# A helical minibinder against an ArsR-family regulator

An isoleucine near the C-terminus of the target, an ArsR-family transcriptional regulator from Bacteriovoracales, sits where side chains from two helices of a 73-residue minibinder converge. All structures and outcomes here are computed predictions of binding, and none comes from an experiment.

Target sequence: MNKVLKKAPIVAENLKLLAHEGRLKILCFLCDGEKSVSELEELTQLSQSQISQYLKKFEDKKIVRIRKDGKWSYYQICDQKMYSLIQSLHDIYCN

Starting binder: SNDDSEDSPAGLRRRRSIYQMLLAAARYMIAQAEEAIASGQGSEEVEEELEFAKLAEERLIIQLAEIEAKLNS

The predicted pose of the binder on its target:
């Protein structure tokens, strides 16, 4: 009981990050492997500036990390709890 | 199927526990969003959170019912 009450608000805060179509799309595609901003732009149809803003938010929250390769930046999910949460959401919508 | 599969009784019980926690979290989000709207602190973001949480709740109720049916079969 006490652990469930403590965890529900924490899980809810992570769900709020996913409660936006653009943010959810970005994180879902990152679950399949690292992506550049260009790849995410093509996959999500969001603007480069929107993607950069969302990725910065995720990086500040330590949900993603950056790997730099010359001029290109690649983003990867590094938060195992967020990864697992996204997989669970995928399961409930895809049956 | 074998006991390690997602459709085994053990796999179904693990999914039930996860989905029950997610359902509690979705309901927490709904309550927060509805309180914010009722107190004049609504926003487009709060309304998006409410819509998302209600849809997640609907899906989770369906999935939990399917798990219970499989556990009782």

At the start, binder helix 1 lies along the target stretch from V4 to K16, with its Y19 reaching target I92. Binder helix 2 covers target L15 to A19, along with I92 and Y93. All mutations are in the binder, and each design is built on and compared with the baseline, the best design up to that point.

## M21L

Binder M21, in helix 1, packs against target V4, K7 and V11. With leucine here, the design is expected to be a stronger binder, and it becomes the baseline. Leucine meets the same residues, so the contacts do not explain the gain.

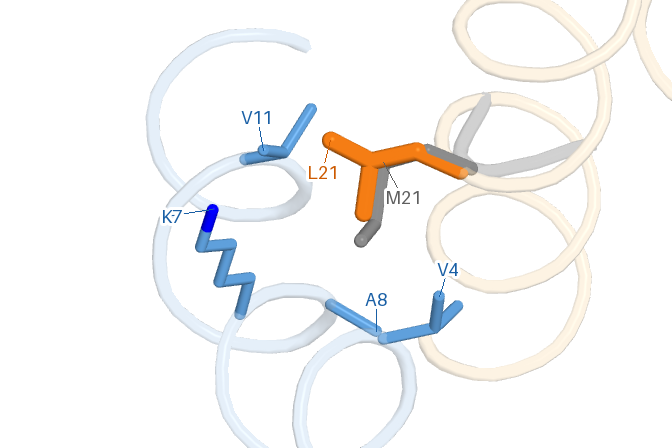
M21L beside target V4, K7, A8 and V11, with the old side chain gray, the new one orange and target residues blue. Only one of the repeated predictions is pictured each time, with dashes for its possible hydrogen bonds; only those that persist from model to model count as bonds in the text.

## A26S

Binder A26, in helix 1, only grazes target L15. Serine leaves predicted binding about the same, and the baseline stays. It brushes L15 just as lightly, so the added hydroxyl probably has little to do.

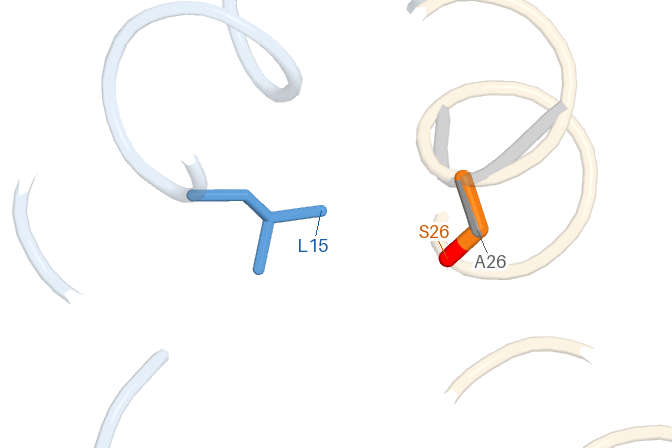
A26S next to target L15.

## E49P

In helix 2, binder E49 rests against target K16. The proline design is expected to be a much weaker binder and is dropped. P49 just skims target A19, and binder F52 loses target L18. Proline lacks the amide hydrogen used in helical hydrogen bonds, so it probably distorts this part of the helix.

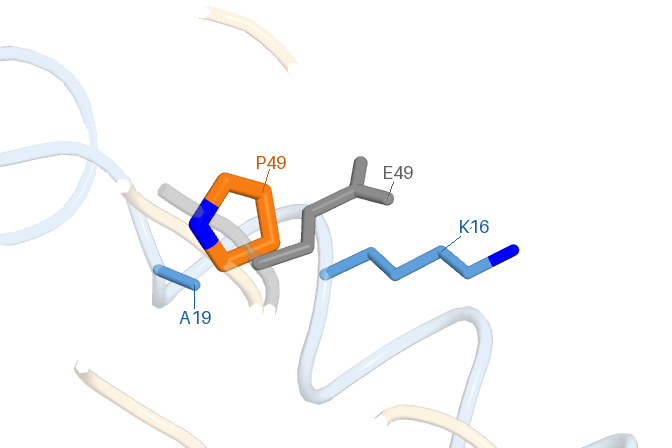
E49P with target K16 and A19.

## L21V

Binder L21 covers target V4, K7 and V11. Shortening it to valine makes no real difference to expected binding, and leucine stays. V21 reaches only target V4, which suggests that the other contacts are dispensable here.

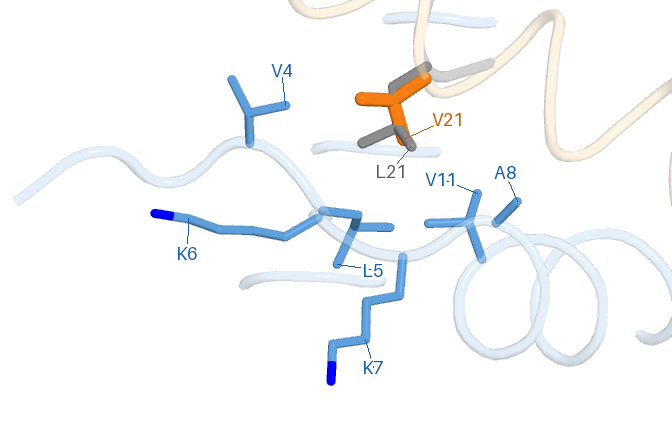
L21V beside target V4 to A8 and V11.

## R59F

From helix 2, binder R59 hydrogen-bonds to the backbone of target I92 and N95 and leans on Y93. A far weaker binder is expected with phenylalanine, so arginine is kept. The complex cannot be placed with confidence. Backbone carbonyls at the end of a helix suit a positively charged hydrogen-bond donor, and a phenyl ring likely leaves them unsatisfied.

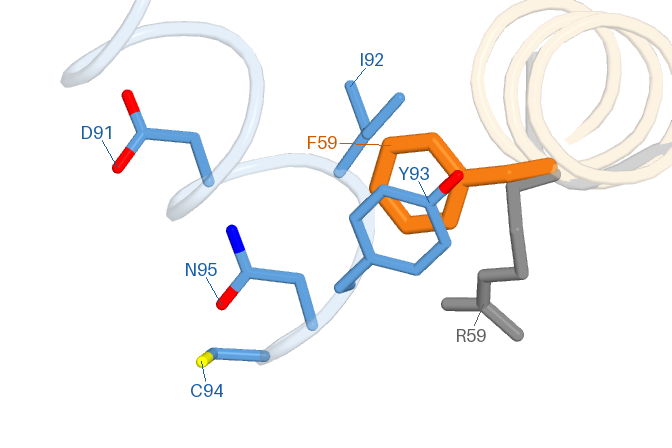
R59F overlaid on the baseline pose, near target D91 to N95.

## R15K/E49D/F52Y

Binder R15 has no lasting target contact, E49 lies against target K16, and F52 packs on target L15, L18, A19 and L89. Together these mutations are expected to give a much weaker binder, and none is kept. No reliable binding mode emerges. A tyrosine hydroxyl may be unwelcome among those nonpolar side chains, and aspartate favors helices less than glutamate, but the effects cannot be separated.

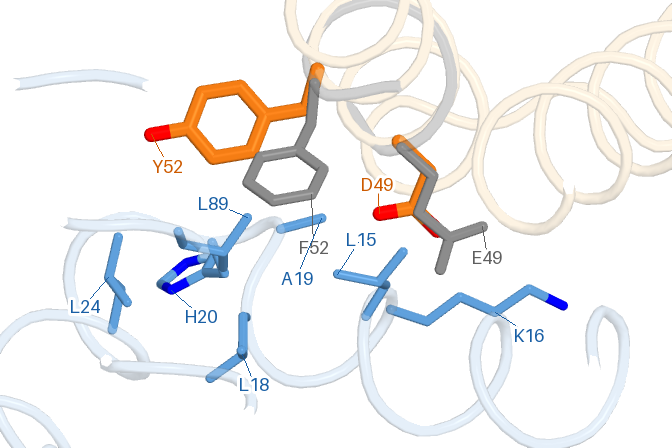
F52Y and E49D overlaid on the baseline pose, near target L15, K16, L18, A19 and L89.

## L21M/Q32E/A56M

Binder L21 contacts target V4, K7 and V11, Q32 hydrogen-bonds to target K16, and the backbone of A56 hydrogen-bonds to target Y93. The design is predicted to bind about as well as the baseline, which stands.

M56 keeps its backbone bond and adds packing on target L15 and L89. E32 forms a salt bridge with target K16 but sits near the like-charged E13. M21 loses target K7, and binder Q63 loses target I92. Gains and losses may cancel.

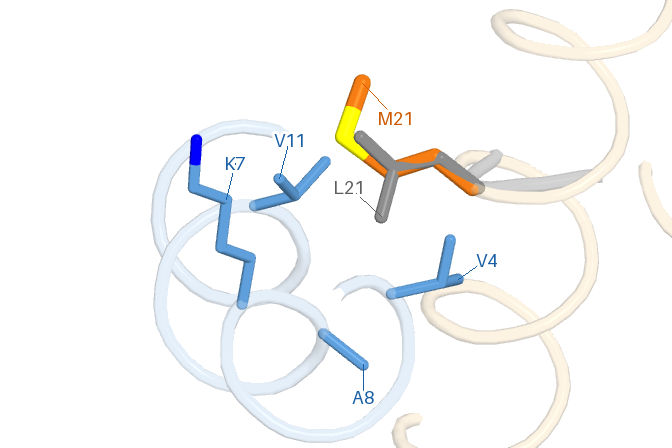
L21M beside target V4, K7, A8 and V11.

## R15Q

Binder R15, in helix 1, makes no persistent contact with the target. Glutamine here is expected to make a weaker binder and is not adopted. It has no steady partner either, so direct contacts offer no explanation. Longer-range electrostatics or the binder's own stability might be involved.

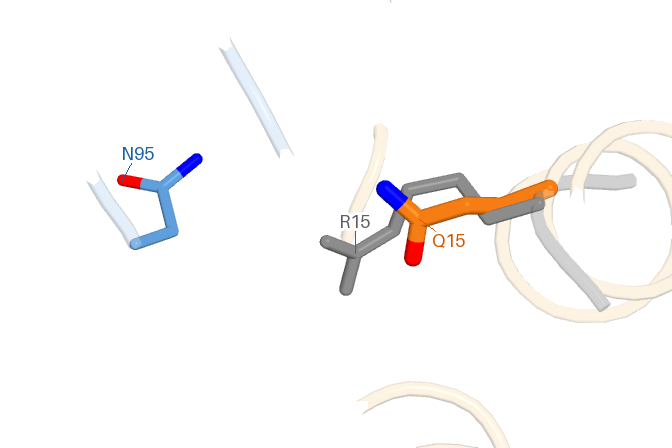
R15Q with target N95.

## E6P/L22I/A56L

Binder E6 lies in a loop with no steady target contact, L22 lightly touches target V11, L85 and S88, and A56 has its backbone hydrogen bond to target Y93. This combination is expected to be a stronger binder, and all three mutations enter the baseline.

I22 packs on target L85 and I92, L56 settles against target L15, L89, I92 and Y93, and P6 remains unengaged. Binder L55 gives up its packing on target Y93, and Q63 its packing on I92. Fuller coverage of the hydrophobic surface is a plausible cause, though no single mutation can be credited.

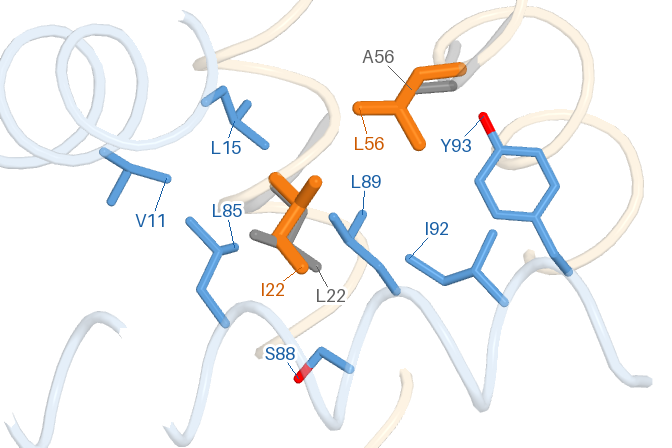
A56L and L22I among target V11, L15, L85, S88, L89, I92 and Y93.

## I18R/A25V/F52W

Binder I18 brushes target S88, A25 nestles against target A8, V11 and A12, and F52 lies on target L15, L18 and A19. Expected binding is far weaker, and the design is set aside.

R18 gains a hydrogen bond to target S88 and a salt bridge with D91, V25 adds target L15, and W52 adds target L89. However, binder L21 leaves target K7 and V11, and Q32 loses its bond to target K16. The extra bulk may shift helix 1 out of position, outweighing the new contacts.

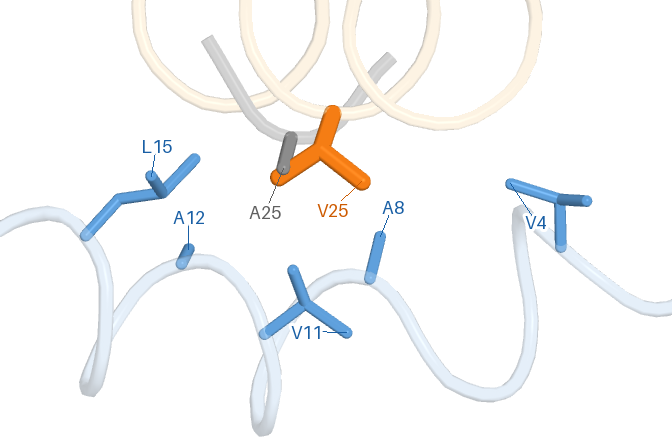
A25V with target V4, A8, V11, A12 and L15.

## A25M

The methyl group of binder A25 sits against target A8, V11 and A12. With methionine, the design is expected to be a much weaker binder, so alanine remains. M25 holds only target V11, while binder L21 loses target K7 and V11 and binder M29 loses target A12. The helices probably approach too closely here to admit a long side chain.

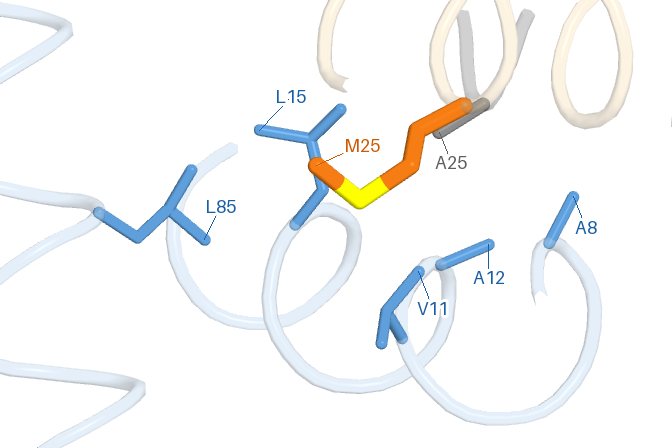
A25M among target A8, V11, A12, L15 and L85.

## Y28F

Binder Y28, in helix 1, rests on target P9. Phenylalanine is expected to bind about equally well, and the baseline is unchanged. The ring keeps P9 and also meets target A12, so the hydroxyl appears unnecessary.

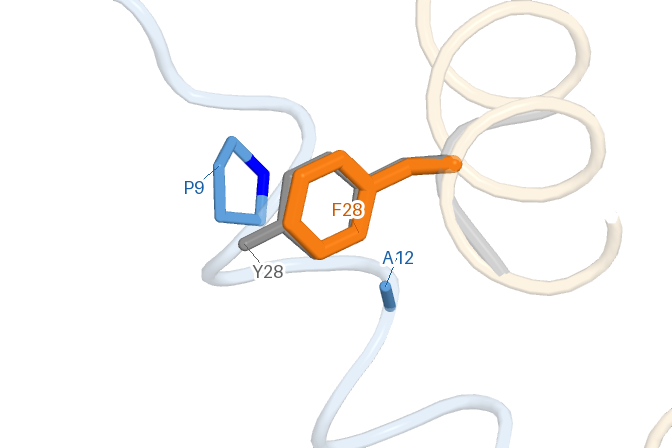
Y28F beside target P9 and A12.

## L21F/E49Q/L55E

Binder L21 packs on target K7 and V11, E49 lies against target K16, and L55 makes only glancing contact with target Y93. The result is expected to be a weaker binder and is not carried forward.

Q49 and E55 touch what their predecessors did, while F21 trades target V11 for V4. Binder A25 and M29 both lose target A12, although Y28 gains it. The larger ring may nudge helix 1, but the two changes in charge could also contribute.

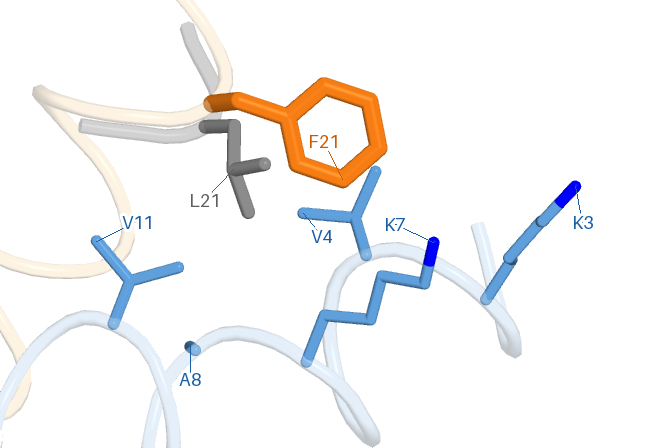
L21F near target K3, V4, K7, A8 and V11.

## A24E

In helix 1, binder A24 just reaches target V4 and A8. Predicted binding holds level with glutamate, which is not retained. E24 packs on target V4 and forms no salt bridge, as might be expected at the exposed rim of an interface.

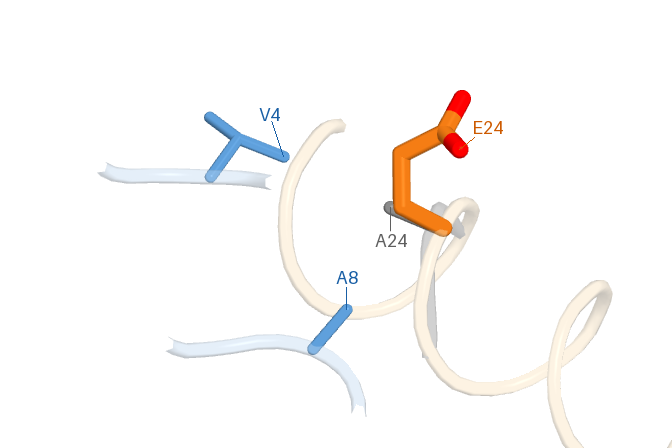
A24E with target V4 and A8.

## Y28V/M29Y/L55W

Binder Y28 lies on target P9, M29 spans target A12, L15 and K16, and L55 skims target Y93. These mutations are expected to yield a far weaker binder, and the baseline holds. The model finds no dependable arrangement of the two chains. A rigid tyrosine may not fit where flexible methionine did, though the other two mutations could share the responsibility.

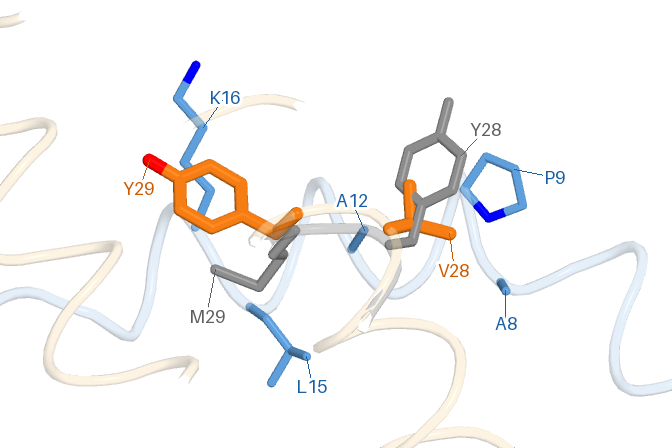
M29Y and Y28V beside target A8, P9, A12, L15 and K16.

## A25G/F52H/L60D

Binder A25 meets target A8, V11 and A12, F52 covers target L15, L18 and A19, and L60 sits on target I92. Here a much weaker binder is expected, and the design is discarded. Its position on the target is uncertain. Glycine removes a packing methyl group and loosens a helix, while histidine and aspartate bring polarity to nonpolar surfaces. Any of these could be responsible.

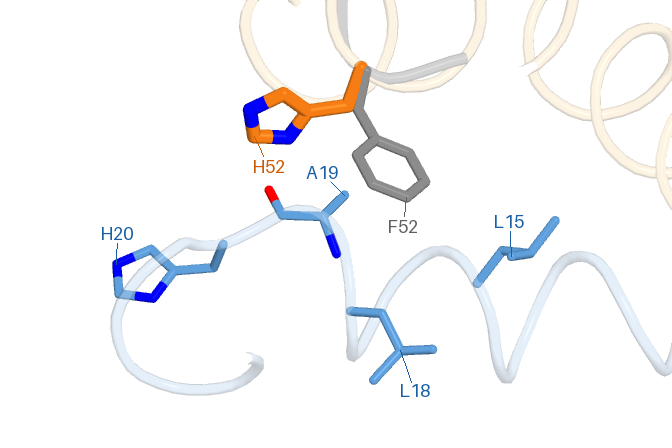
F52H overlaid on the baseline pose, near target L15, L18, A19 and H20.

## L60F

Binder L60, in helix 2, packs against target I92. The phenylalanine design is expected to be a weaker binder, and leucine stays. F60 reaches target L89 as well as I92, but binder L56 loses both and binder I22 loses I92. The ring seems to displace neighbors that already fit well.

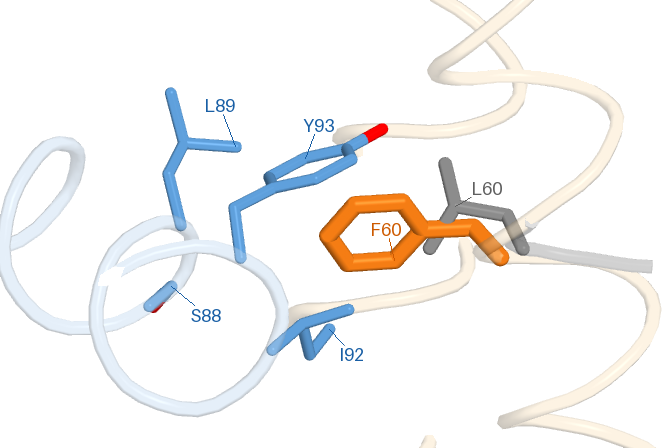
L60F among target S88, L89, I92 and Y93.

## A24R

Binder A24 has only faint contact with target V4 and A8. With arginine, the design is expected to be neither a stronger nor a weaker binder, so alanine is kept. R24 lies along target V4 and L5. Since glutamate is also tolerated, charge probably matters little here.

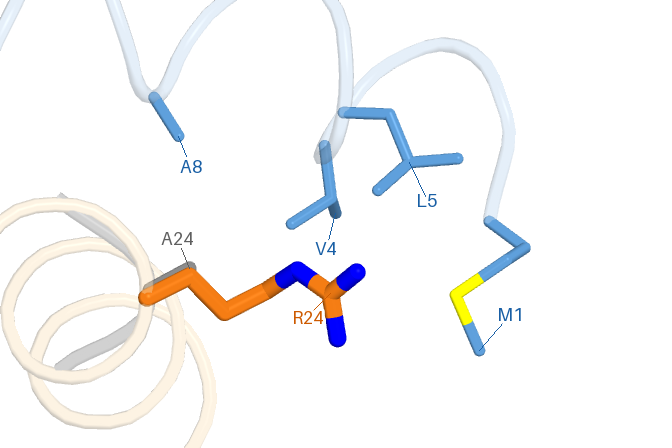
A24R near target M1, V4, L5 and A8.

## Y28G

The ring of binder Y28 packs on target P9. Removing it leaves predicted binding essentially unchanged, and the baseline stays. G28 has no stable target contact, while binder L21 picks up target A8. Taken with Y28F, this suggests that covering P9 contributes little.

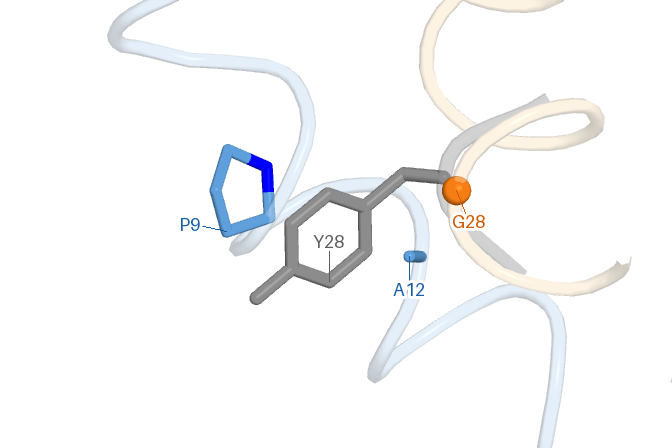
Y28G beside target P9 and A12.

## The resulting design

The best design carries E6P/M21L/L22I/A56L. It is expected to be a much stronger binder than the starting sequence, and its interface is modelled with confidence.

Final binder: SNDDSPDSPAGLRRRRSIYQLILAAARYMIAQAEEAIASGQGSEEVEEELEFAKLLEERLIIQLAEIEAKLNS

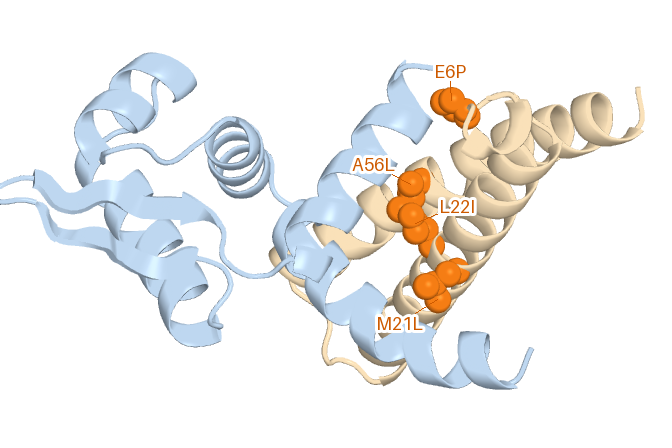
The whole complex, with the target pale blue, the binder pale orange and side chains that differ from the start as orange spheres.

## What this target wants from a binder

The predictions favor snug nonpolar packing over target L15, L18, A19, L85, L89, I92 and Y93. Binder I22, F52, L56 and L60 supply it, joined by Y19 on target I92 and M29 on target A12, L15 and K16. Medium aliphatic side chains suit positions 22, 56 and 60, whereas phenylalanine at 60 appears to crowd the site. Phenylalanine is the safest choice at 52, although its alternatives appear only in combinations.

Along the target's first helix, the predictions favor alanine at binder position 25 and leucine or valine at 21. At the polar edges, they favor arginine at 59, hydrogen-bonding to the target's C-terminal backbone, and the baseline has binder Q32 and E49 beside target K16. Binder R15 is also worth keeping, for reasons its contacts do not reveal.

Binder positions 24, 26 and 28 tolerate the single mutations tried. The changes to avoid are bulk at 25, proline at 49, an aromatic ring in place of R59, and probably polar groups on the hydrophobic patch. An added contact appears to be of little use when it pushes neighboring side chains off the target.